Biochemist: The surface this minibinder covers has a flexible-looking loop, exposed aromatic side chains and a scattering of charges. It belongs to an MmcQ/YjbR family DNA-binding protein from Prevotellaceae.

The target sequence is: MNIEELRAYCLSLETVEEKFPFAKIKGGESVLVFYVCNHIFAMVDLDDSDIVNIKCQPERIVDLREHCEWAGKASHMNNKYWLGMRLSGVPDDTAKELISNSYSIVKEKYRKKKR

The starting binder, 87 residues long, is: MTDDERKKLTFKLLAKILKDNDGEISEKAKIYKKDPSDENFDAFFDFLMDFILERIEGITDDELLKKSGQYTGEDDFFTKLWEKYLN

Predicted complex (target, then binder):
């Protein structure tokens, strides 16, 4: 999966917003985030666009990091709850499933009626 | 110092700023937590960006390295922001 396919898949999910929330901060201009219910579920630094940070169940993160070479540390996130996923190494269907899993975790935790 | 190193140290310093100013930031976050509208979300985020910019404006690489190195907290900036203040 490449960055344009990632963006397209995230935006295909219901009520997703795409933002550069740290554009005013030197060094934060390249940080792209995808929101549901005003909370991030996917973050990518376009200066290091092969790694996407996604929320995941802590036990699943441990298992993925142990068994998958594309599963690593999340940049700038609590690594207990966030997985770094290497887009060039992850199978496309697995990447989509993990992105959807992150979206669902965040949506269920922070559910509000919104557009 | 490379641009990548400066970026990592900058976000480490941002985490320190949130920790050192937790009381004031938490008070602003309560407005959003009581009434979680898009308008109150944007107001909190604008406050926080201005708060951060006032404290990092003009920082040198030497100051950045020194101040970010003083951060001993476990949580990074994004975790503090989304899980602590916007939760």
């Amino acid at each position: 999966m490449n960055i344009e396919e990632l963006r397209a898949y995230c935006l295909s999910l219901e009520t997703v917003e795409e933002k550069f929330p740290f554009a005013k901060i030197k060094g934060g201009e390249s940080v792209l985030v995808f929101y549901v219910c005003n909370h991030i579920f996917a973050m990518v630094d376009l200066d290091d666009s092969d790694i996407v940070n996604i929320k995941c169940q802590p036990e699943r993160i441990v298992d993925l990091r142990e068994h998958c070479e594309w599963a690593g540390k999340a940049s700038h996130m609590n690594n207990k709850y966030w997985l770094g996923m290497r887009l060039s190494g992850v199978p496309d269907d697995t990447a989509k499933e993990l992105i959807s899993n992150s979206y669902s975790i965040v949506k269920e935790k922070y559910r509000k009626k919104k557009r | 110092m490379t641009d990548d190193e400066r970026k990592k140290l900058t976000f480490k310093l941002l985490a320190k700023i949130l920790k050192d100013n937790d009381g004031e930031i938490s008070e602003k976050a309560k407005i959003y937590k009581k009434d979680p509208s898009d308008e109150n979300f944007d107001a909190f985020f604008d406050f926080l960006m201005d708060f951060i910019l006032e404290r990092i404006e003009g920082i040198t690489d030497d100051e950045l390295l020194k101040k970010s190195g003083q951060y001993t907290g476990e949580d990074d900036f994004f975790t503090k922001l989304w899980e602590k203040y916007l939760n």

How do they meet?

Structural biologist: Every structure and outcome here comes from computational prediction, with no experiment to confirm it. The binder's first two helices lie against the target loop around Phe22 and Ile25, while its fourth helix reaches target His39, Met43 and Met77. Each candidate is compared with the baseline, the best design so far.

Biochemist: How would you classify Asp38Glu, Phe78Ile and Leu86Thr together?

Structural biologist: Affinity-reducing, by prediction. In the baseline, binder Phe78 in helix 4 nestles among target Phe22, Val31, Met43, His76 and Met77. Binder Asp38 hydrogen-bonds to target Asn38, and the Leu86 backbone to target His39. The candidate has no reliable placement. Isoleucine may underfill the ring's site, but the three effects cannot be separated.

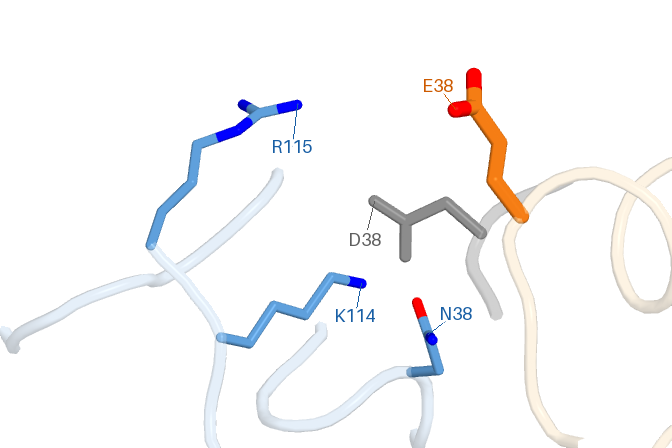
Asp38Glu, laid onto the earlier pose near target Asn38, Lys114 and Arg115, with the old side chain gray, the new one orange and target residues blue. Dashes in these pictures mark polar contacts in a single prediction; the text goes by what most predictions agree on, which may be fewer bonds.

Biochemist: Good or bad for binding: Leu14Met with Trp82Glu?

Structural biologist: Good, in the prediction, and both enter the baseline. Position 14 in helix 1 switches from target Ile25 to Phe22. In helix 4, tryptophan rests against target Tyr35, His39 and Ile40, whereas glutamate hydrogen-bonds to His39. A polar partner may suit that histidine better, though either mutation could supply the gain.

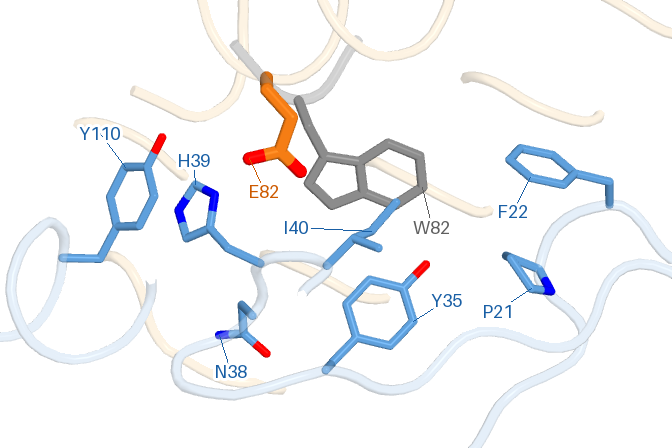
Trp82Glu beside target Tyr35, His39 and Ile40.

Biochemist: Say we introduce Gln70Tyr and Glu82Trp. Gain, loss or no real change?

Structural biologist: A large predicted loss. Binder Gln70 in helix 3 has no lasting target contact, while restoring tryptophan removes the glutamate that bonds to target His39. That hints that Glu82 matters, but the new complex is too uncertain to interpret, and Tyr70 may contribute.

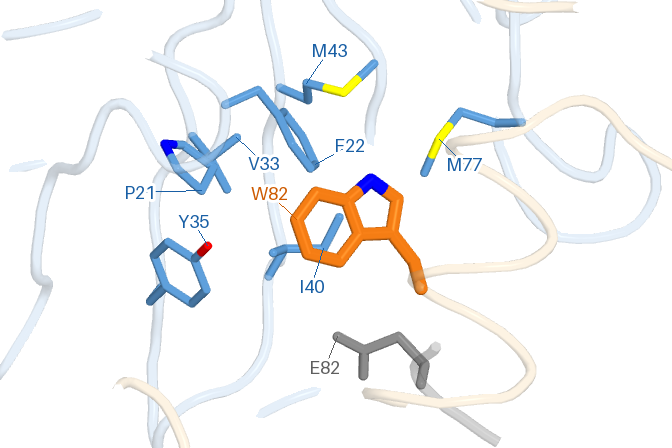
Glu82Trp with target Phe22, Tyr35, Ile40 and Met43.

Biochemist: Does Asp4Lys sacrifice binding strength?

Structural biologist: No, predicted strength improves greatly, and Lys4 is kept. Neither side chain at this helix 1 position holds on to the target. Elsewhere, binder Asp75 gains hydrogen bonds to target His76 and the Met77 backbone, while binder Phe11 leaves target Phe22. The charge reversal might suit the target's acidic Asp45 and Asp47, but no direct contact explains the gain.

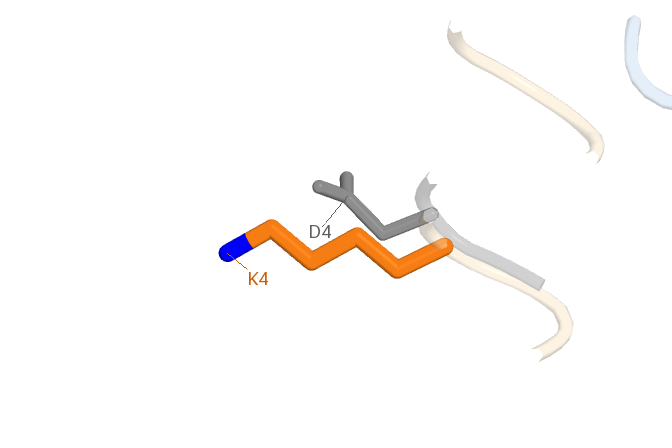
Asp4Lys, with no target residue near enough to draw.

Biochemist: Tell me whether Phe11Glu, Tyr32Leu and Leu86Gln raise binding.

Structural biologist: They don't; they lower predicted binding sharply, leaving no dependable arrangement. Baseline Phe11 in helix 1 sits against target Gly28, Val31 and His76, while binder Tyr32 and Leu86 only graze target His39, Leu86 also Tyr110. Putting a charge in the ring's largely nonpolar site is my suspect, though it is not isolated.

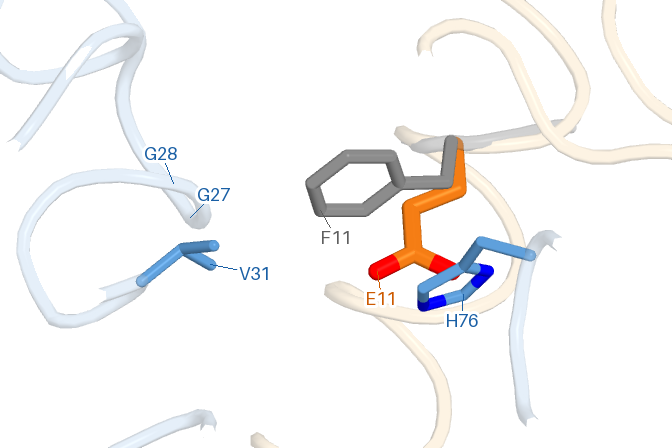
Phe11Glu, laid onto the earlier pose beside target Gly28, Val31 and His76.

Biochemist: Is Lys7Phe with Thr79Ala affinity-enhancing, affinity-reducing or neutral?

Structural biologist: Affinity-reducing, as modelled. Lys7 in helix 1 forms salt bridges with target Asp45 and Asp47 and a hydrogen bond to Ser30. Phenylalanine trades these for nonpolar contacts, including target Phe22, Ile25 and Val31. In helix 4, Ala79 loses threonine's packing and its bond to the target Asn78 backbone. The new packing apparently cannot repay those losses.

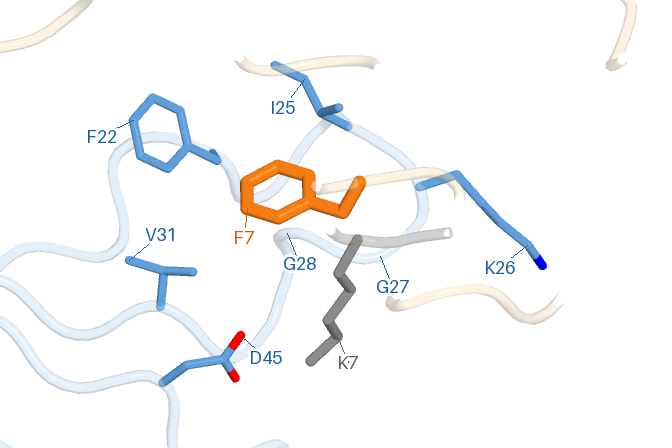
Lys7Phe among target Phe22, Ile25, Val31 and Asp45.

Biochemist: Is Leu86His good or bad for binding?

Structural biologist: Very bad, the prediction says. Near the binder's C terminus, leucine only brushes target His39 and Tyr110, and histidine settles against Tyr110. However, binder Asp75 loses its bonds to target His76 and Met77 as binder Asp76 engages Met77 and Asn78. A closer local contact can accompany a poorer interface overall.

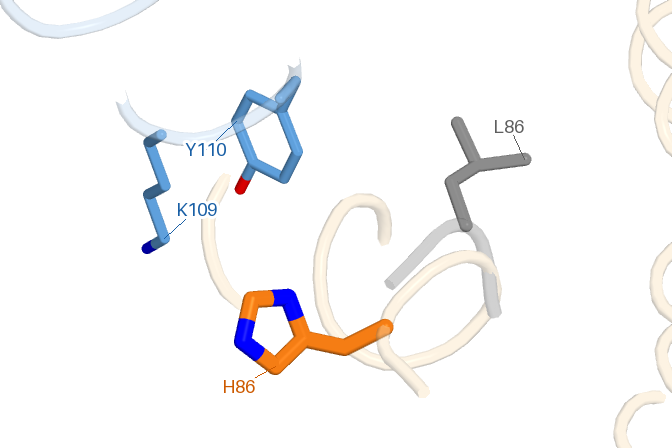
Leu86His near target Lys109 and Tyr110, with the old binder laid onto the new pose.

Biochemist: Suppose we put in Arg6Phe. Gain, loss or no real change?

Structural biologist: A large computed loss. Arg6 in helix 1 has no stable target partner. Phenylalanine reaches target Phe22, Ile25, Gly27, Gly28 and Val31, but the binder sits differently. The ring may favor a competing arrangement at the expense of the existing one.

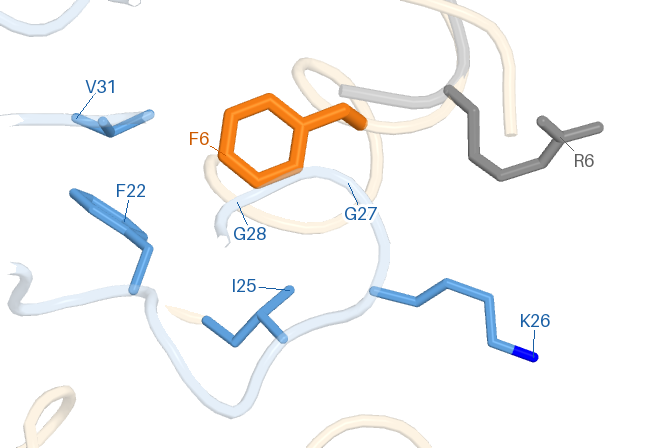
Arg6Phe with target Phe22, Ile25, Gly27 and Val31.

Biochemist: Does Lys80Ile cost binding strength?

Structural biologist: No, modelled strength improves, so Ile80 joins the baseline. Neither residue at this helix 4 position engages the target steadily. Binder Asp76 replaces Asp75 against target His76, and binder Phe11 shifts from target Gly28 to Phe22. Any benefit seems indirect, perhaps through how the helix sits.

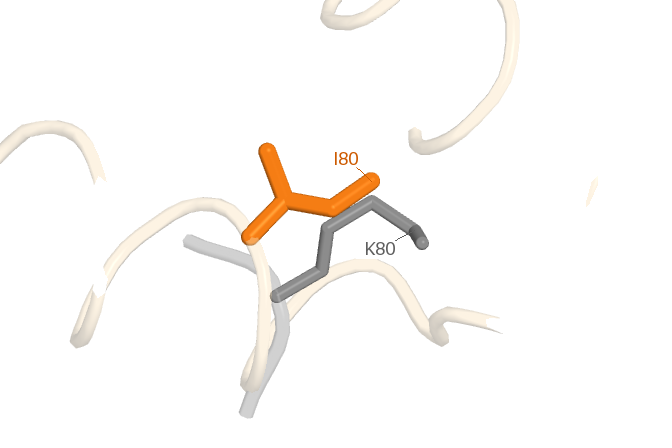
Lys80Ile, with no target residue within drawing distance.

Biochemist: Does Asp22Pro raise binding?

Structural biologist: It doesn't; predicted binding is about flat, and the baseline stays. This helix 1 position lacks a steady target contact either way. Changes elsewhere may cancel: target Met43, for example, gains binder Phe11 but loses binder Phe78.

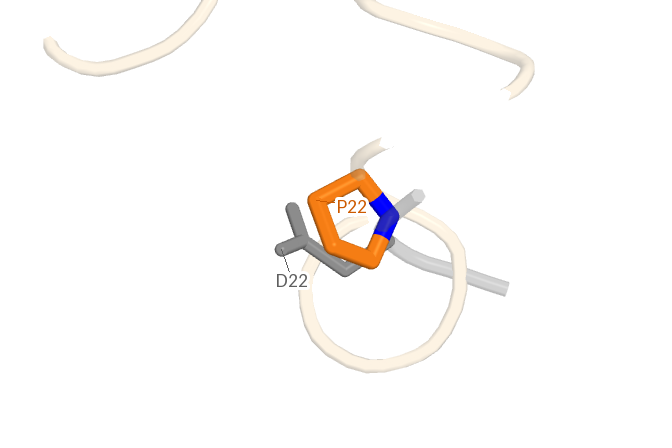
Asp22Pro, with no target residue close enough to show.

Biochemist: Classify Thr10Asp, Phe41Leu and Asp42Trp for me.

Structural biologist: Strongly affinity-reducing, by prediction, with no trustworthy bound structure. Baseline Thr10 skims target Ile25 and Lys26. In helix 2, Phe41 leans on target Asn38, and Asp42 pairs with target Lys19. Tryptophan cannot make that salt bridge and leucine offers less surface than phenylalanine, so several costs are plausible.

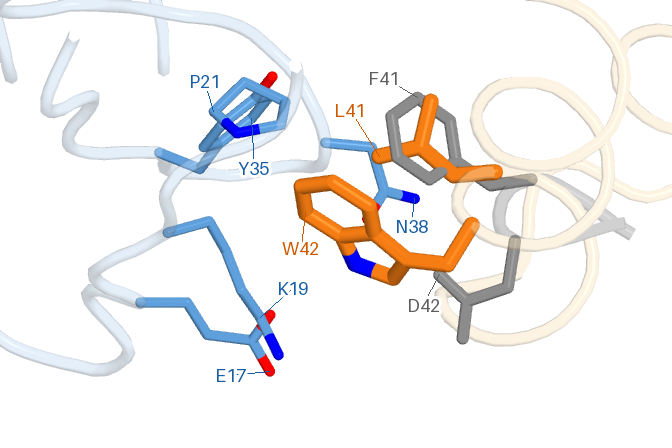
Asp42Trp and Phe41Leu near target Lys19, Tyr35 and Asn38.

Biochemist: Good or bad: Phe11Gln, Phe45Val and Asp76Asn?

Structural biologist: Very bad for predicted binding. In the baseline, Phe11 touches target Phe22, Val31 and His76, and Phe45 covers target Pro21. Asp76, in a binder loop, meets target His76 and Met77 and bonds to the Asn78 backbone. The candidate's placement is unresolved. Both polar replacements of Phe11 accompany losses, although always alongside other mutations.

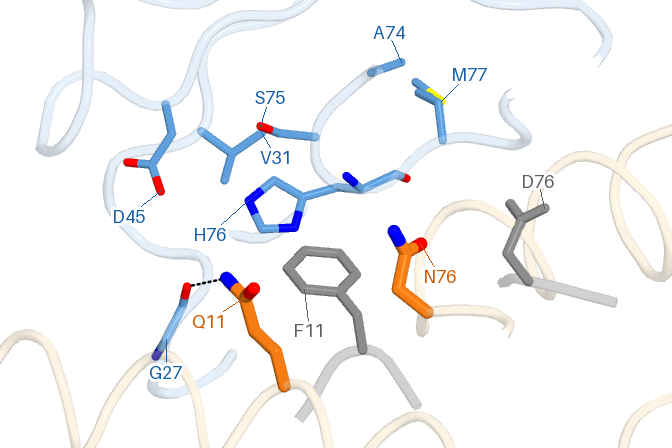
Phe11Gln and Asp76Asn near target Val31, His76 and Met77.

Biochemist: Say the binder carries Lys19Leu. Gain, loss or little change?

Structural biologist: A predicted loss. Neither residue at this helix 1 position makes a persistent target contact, so the contacts leave the result unexplained.

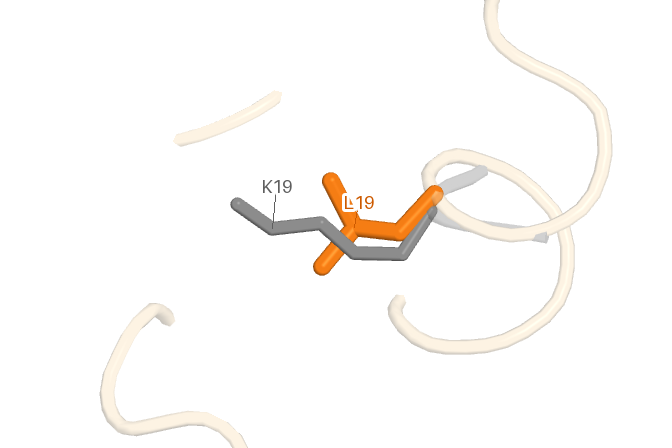
Binder Lys19Leu, with no target residue near enough to appear.

Biochemist: Do Pro36Ile and Asp50Glu sacrifice strength?

Structural biologist: Yes, a great deal of predicted strength. Pro36, in the loop before helix 2, rests on target Lys113, whereas isoleucine only grazes Lys114. Glu50 preserves the salt bridge to target Lys24, but binder Asp76 loses its bond to target Asn78. Losing proline's rigidity or lengthening the acid could shift the fit.

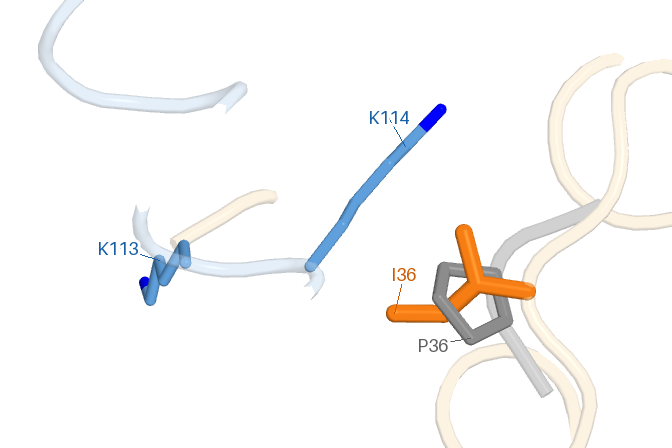
Pro36Ile beside target Lys113 and Lys114.

Biochemist: Say whether Arg6Phe, Lys19Leu and Phe45Met together raise binding.

Structural biologist: They do, by a large predicted margin, and all three enter the baseline. Previously unengaged, position 6 now lies against target Lys26 and Gly27, while Leu19 still has no partner. Met45 touches target Pro21 more lightly than phenylalanine does, but its helix 2 neighbors gain contacts: Met49 with Pro21, and Phe41 with target Tyr35. Flexible methionine may let that helix settle. Arg6Phe and Lys19Leu are each unfavorable alone and Phe45Met is not isolated, so the credit belongs to the combination.

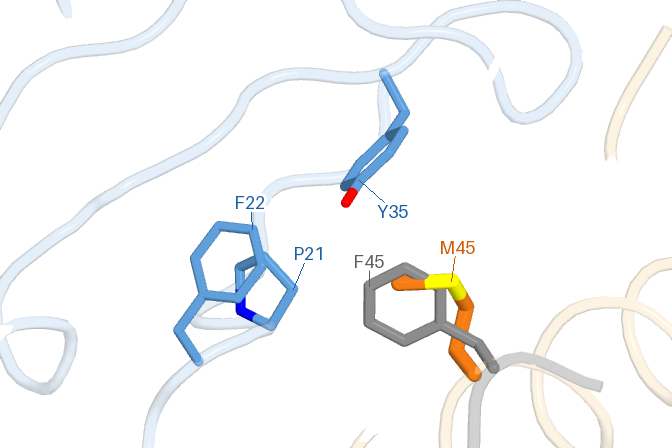
Phe45Met beside target Pro21, Phe22 and Tyr35.

Biochemist: Where do Lys8Arg and Asp38His fall: enhancing, reducing or neutral?

Structural biologist: About neutral for computed affinity, so neither is kept. Arginine, like lysine, just brushes target His76. Histidine retains the hydrogen bond from helix 2 to target Asn38, which suggests that this contact does not require a negative charge.

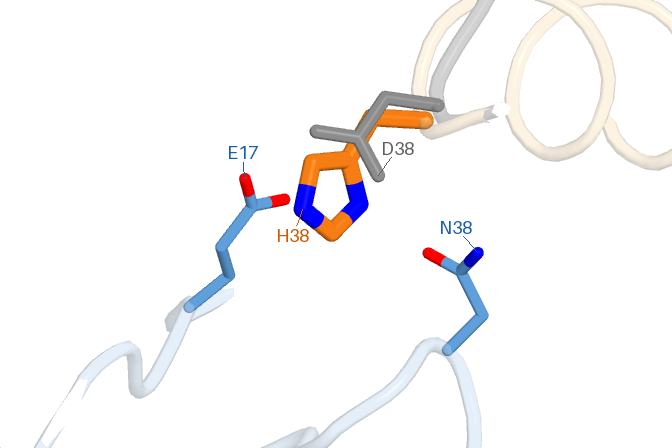
Asp38His near target Glu17 and Asn38.

Biochemist: And Lys30Glu, good or bad?

Structural biologist: Neither, as predicted, and the baseline holds. This helix 1 position has no steady target partner with either charge, which may be why the reversal is tolerated.

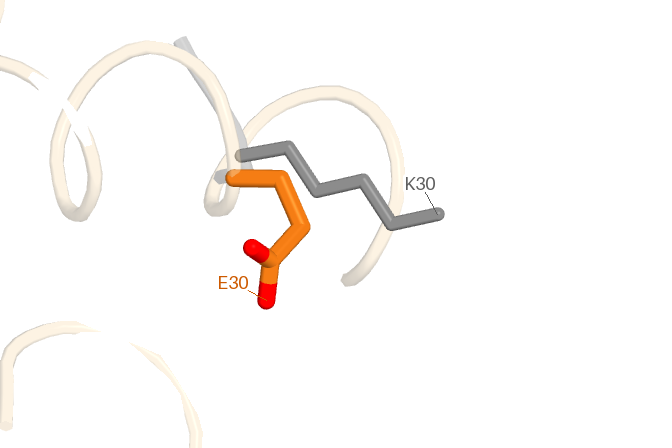
Lys30Glu, with no target residue close enough to include.

Biochemist: Suppose we add Thr79Leu, Glu82Thr and Asn87Met. Gain, loss or no change?

Structural biologist: A large expected loss. Binder positions 79 and 87 make only glancing contacts before and after, around target Asn78 and Tyr110 respectively. Thr82 gives up glutamate's hydrogen bond and packing with target His39. Threonine is probably too short to reach, though the other mutations may also cost something.

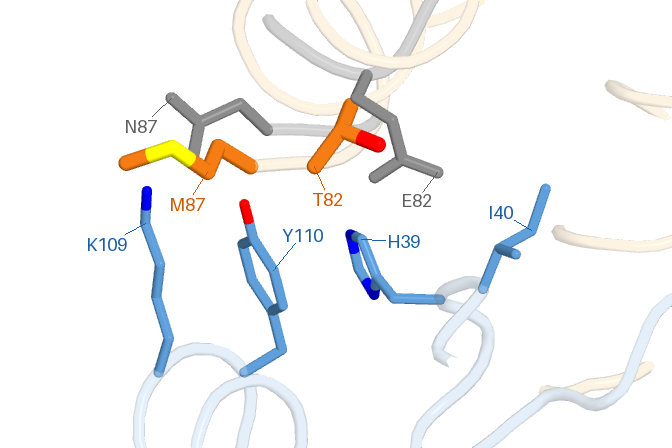
Glu82Thr and Asn87Met with target His39, Ile40, Lys109 and Tyr110.

Biochemist: Do Phe6Met, Tyr71Phe and Glu82Trp give up binding strength?

Structural biologist: Yes, predicted strength falls steeply. Met6 keeps target Gly27 but loses Lys26, and binder loop position 71 stays unengaged. Trp82 contacts target Phe22, Tyr35, His39 and Ile40 and bonds to the Asn38 backbone, yet glutamate's bond to His39 disappears, and binder Met49 leaves target Pro21. The extra bulk may disturb the fit, but no single mutation can be blamed.

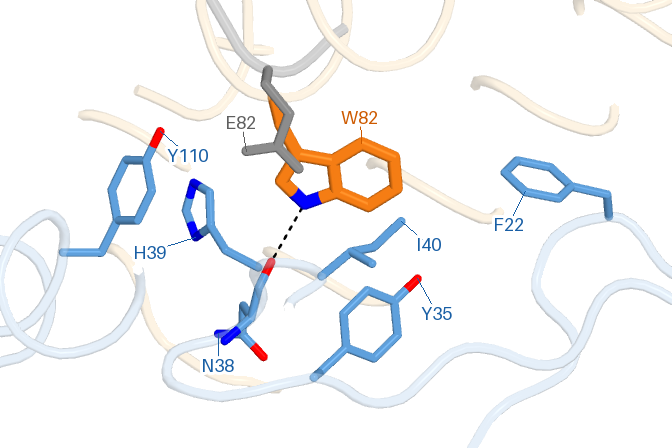
Glu82Trp among target Phe22, Tyr35, Asn38, His39 and Ile40.

Biochemist: Which design is best overall?

Structural biologist: The one carrying Asp4Lys, Arg6Phe, Leu14Met, Lys19Leu, Phe45Met, Lys80Ile and Trp82Glu. Its predicted binding is far better than the starting design's, and its interface is modelled with confidence.

Its sequence is: MTDKEFKKLTFKLMAKILLDNDGEISEKAKIYKKDPSDENFDAFMDFLMDFILERIEGITDDELLKKSGQYTGEDDFFTILEEKYLN

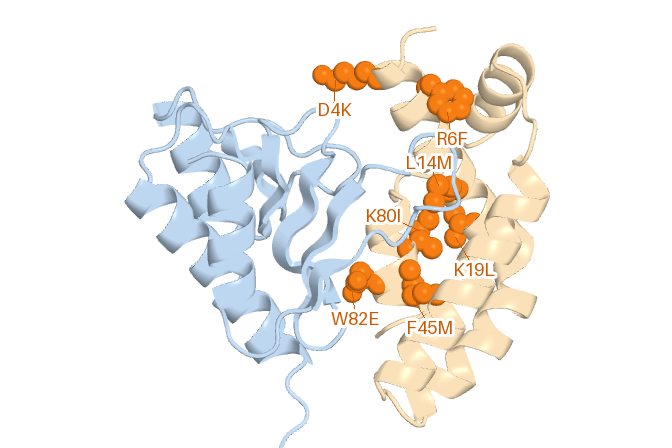
The whole final complex, with the target pale blue, the binder pale orange and side chains that differ from the start as orange spheres.

Biochemist: So what does this target want from a binder?

Structural biologist: The predictions favor a nonpolar center. Binder Phe11, Met14, Met49, Phe77 and Phe78 surround target Phe22, while binder Ile52 and Ile56 cover target Ile25, and Phe41 meets target Tyr35 and Asn38.

Around it, they favor matched charges: binder Lys7 with target Asp45 and Asp47, Asp42 with target Lys19, and Asp50 with target Lys24. Hydrogen bonds complete the rim, from binder Glu82 to target His39, Asp76 to the target Asn78 backbone, and aspartate or histidine at position 38 to target Asn38. Lys4 and Ile80 are favored without steady target contacts, and Phe6, Leu19 and Met45 as a set.

They disfavor candidates that make binder position 11 polar, shrink Phe78, remove the salt bridges at 7 or 42, or replace Glu82 with tryptophan or threonine, though that evidence comes from combined mutations. Histidine at 86 is disfavored on its own. Added packing is a poor guide here unless the rest of the interface stays in place.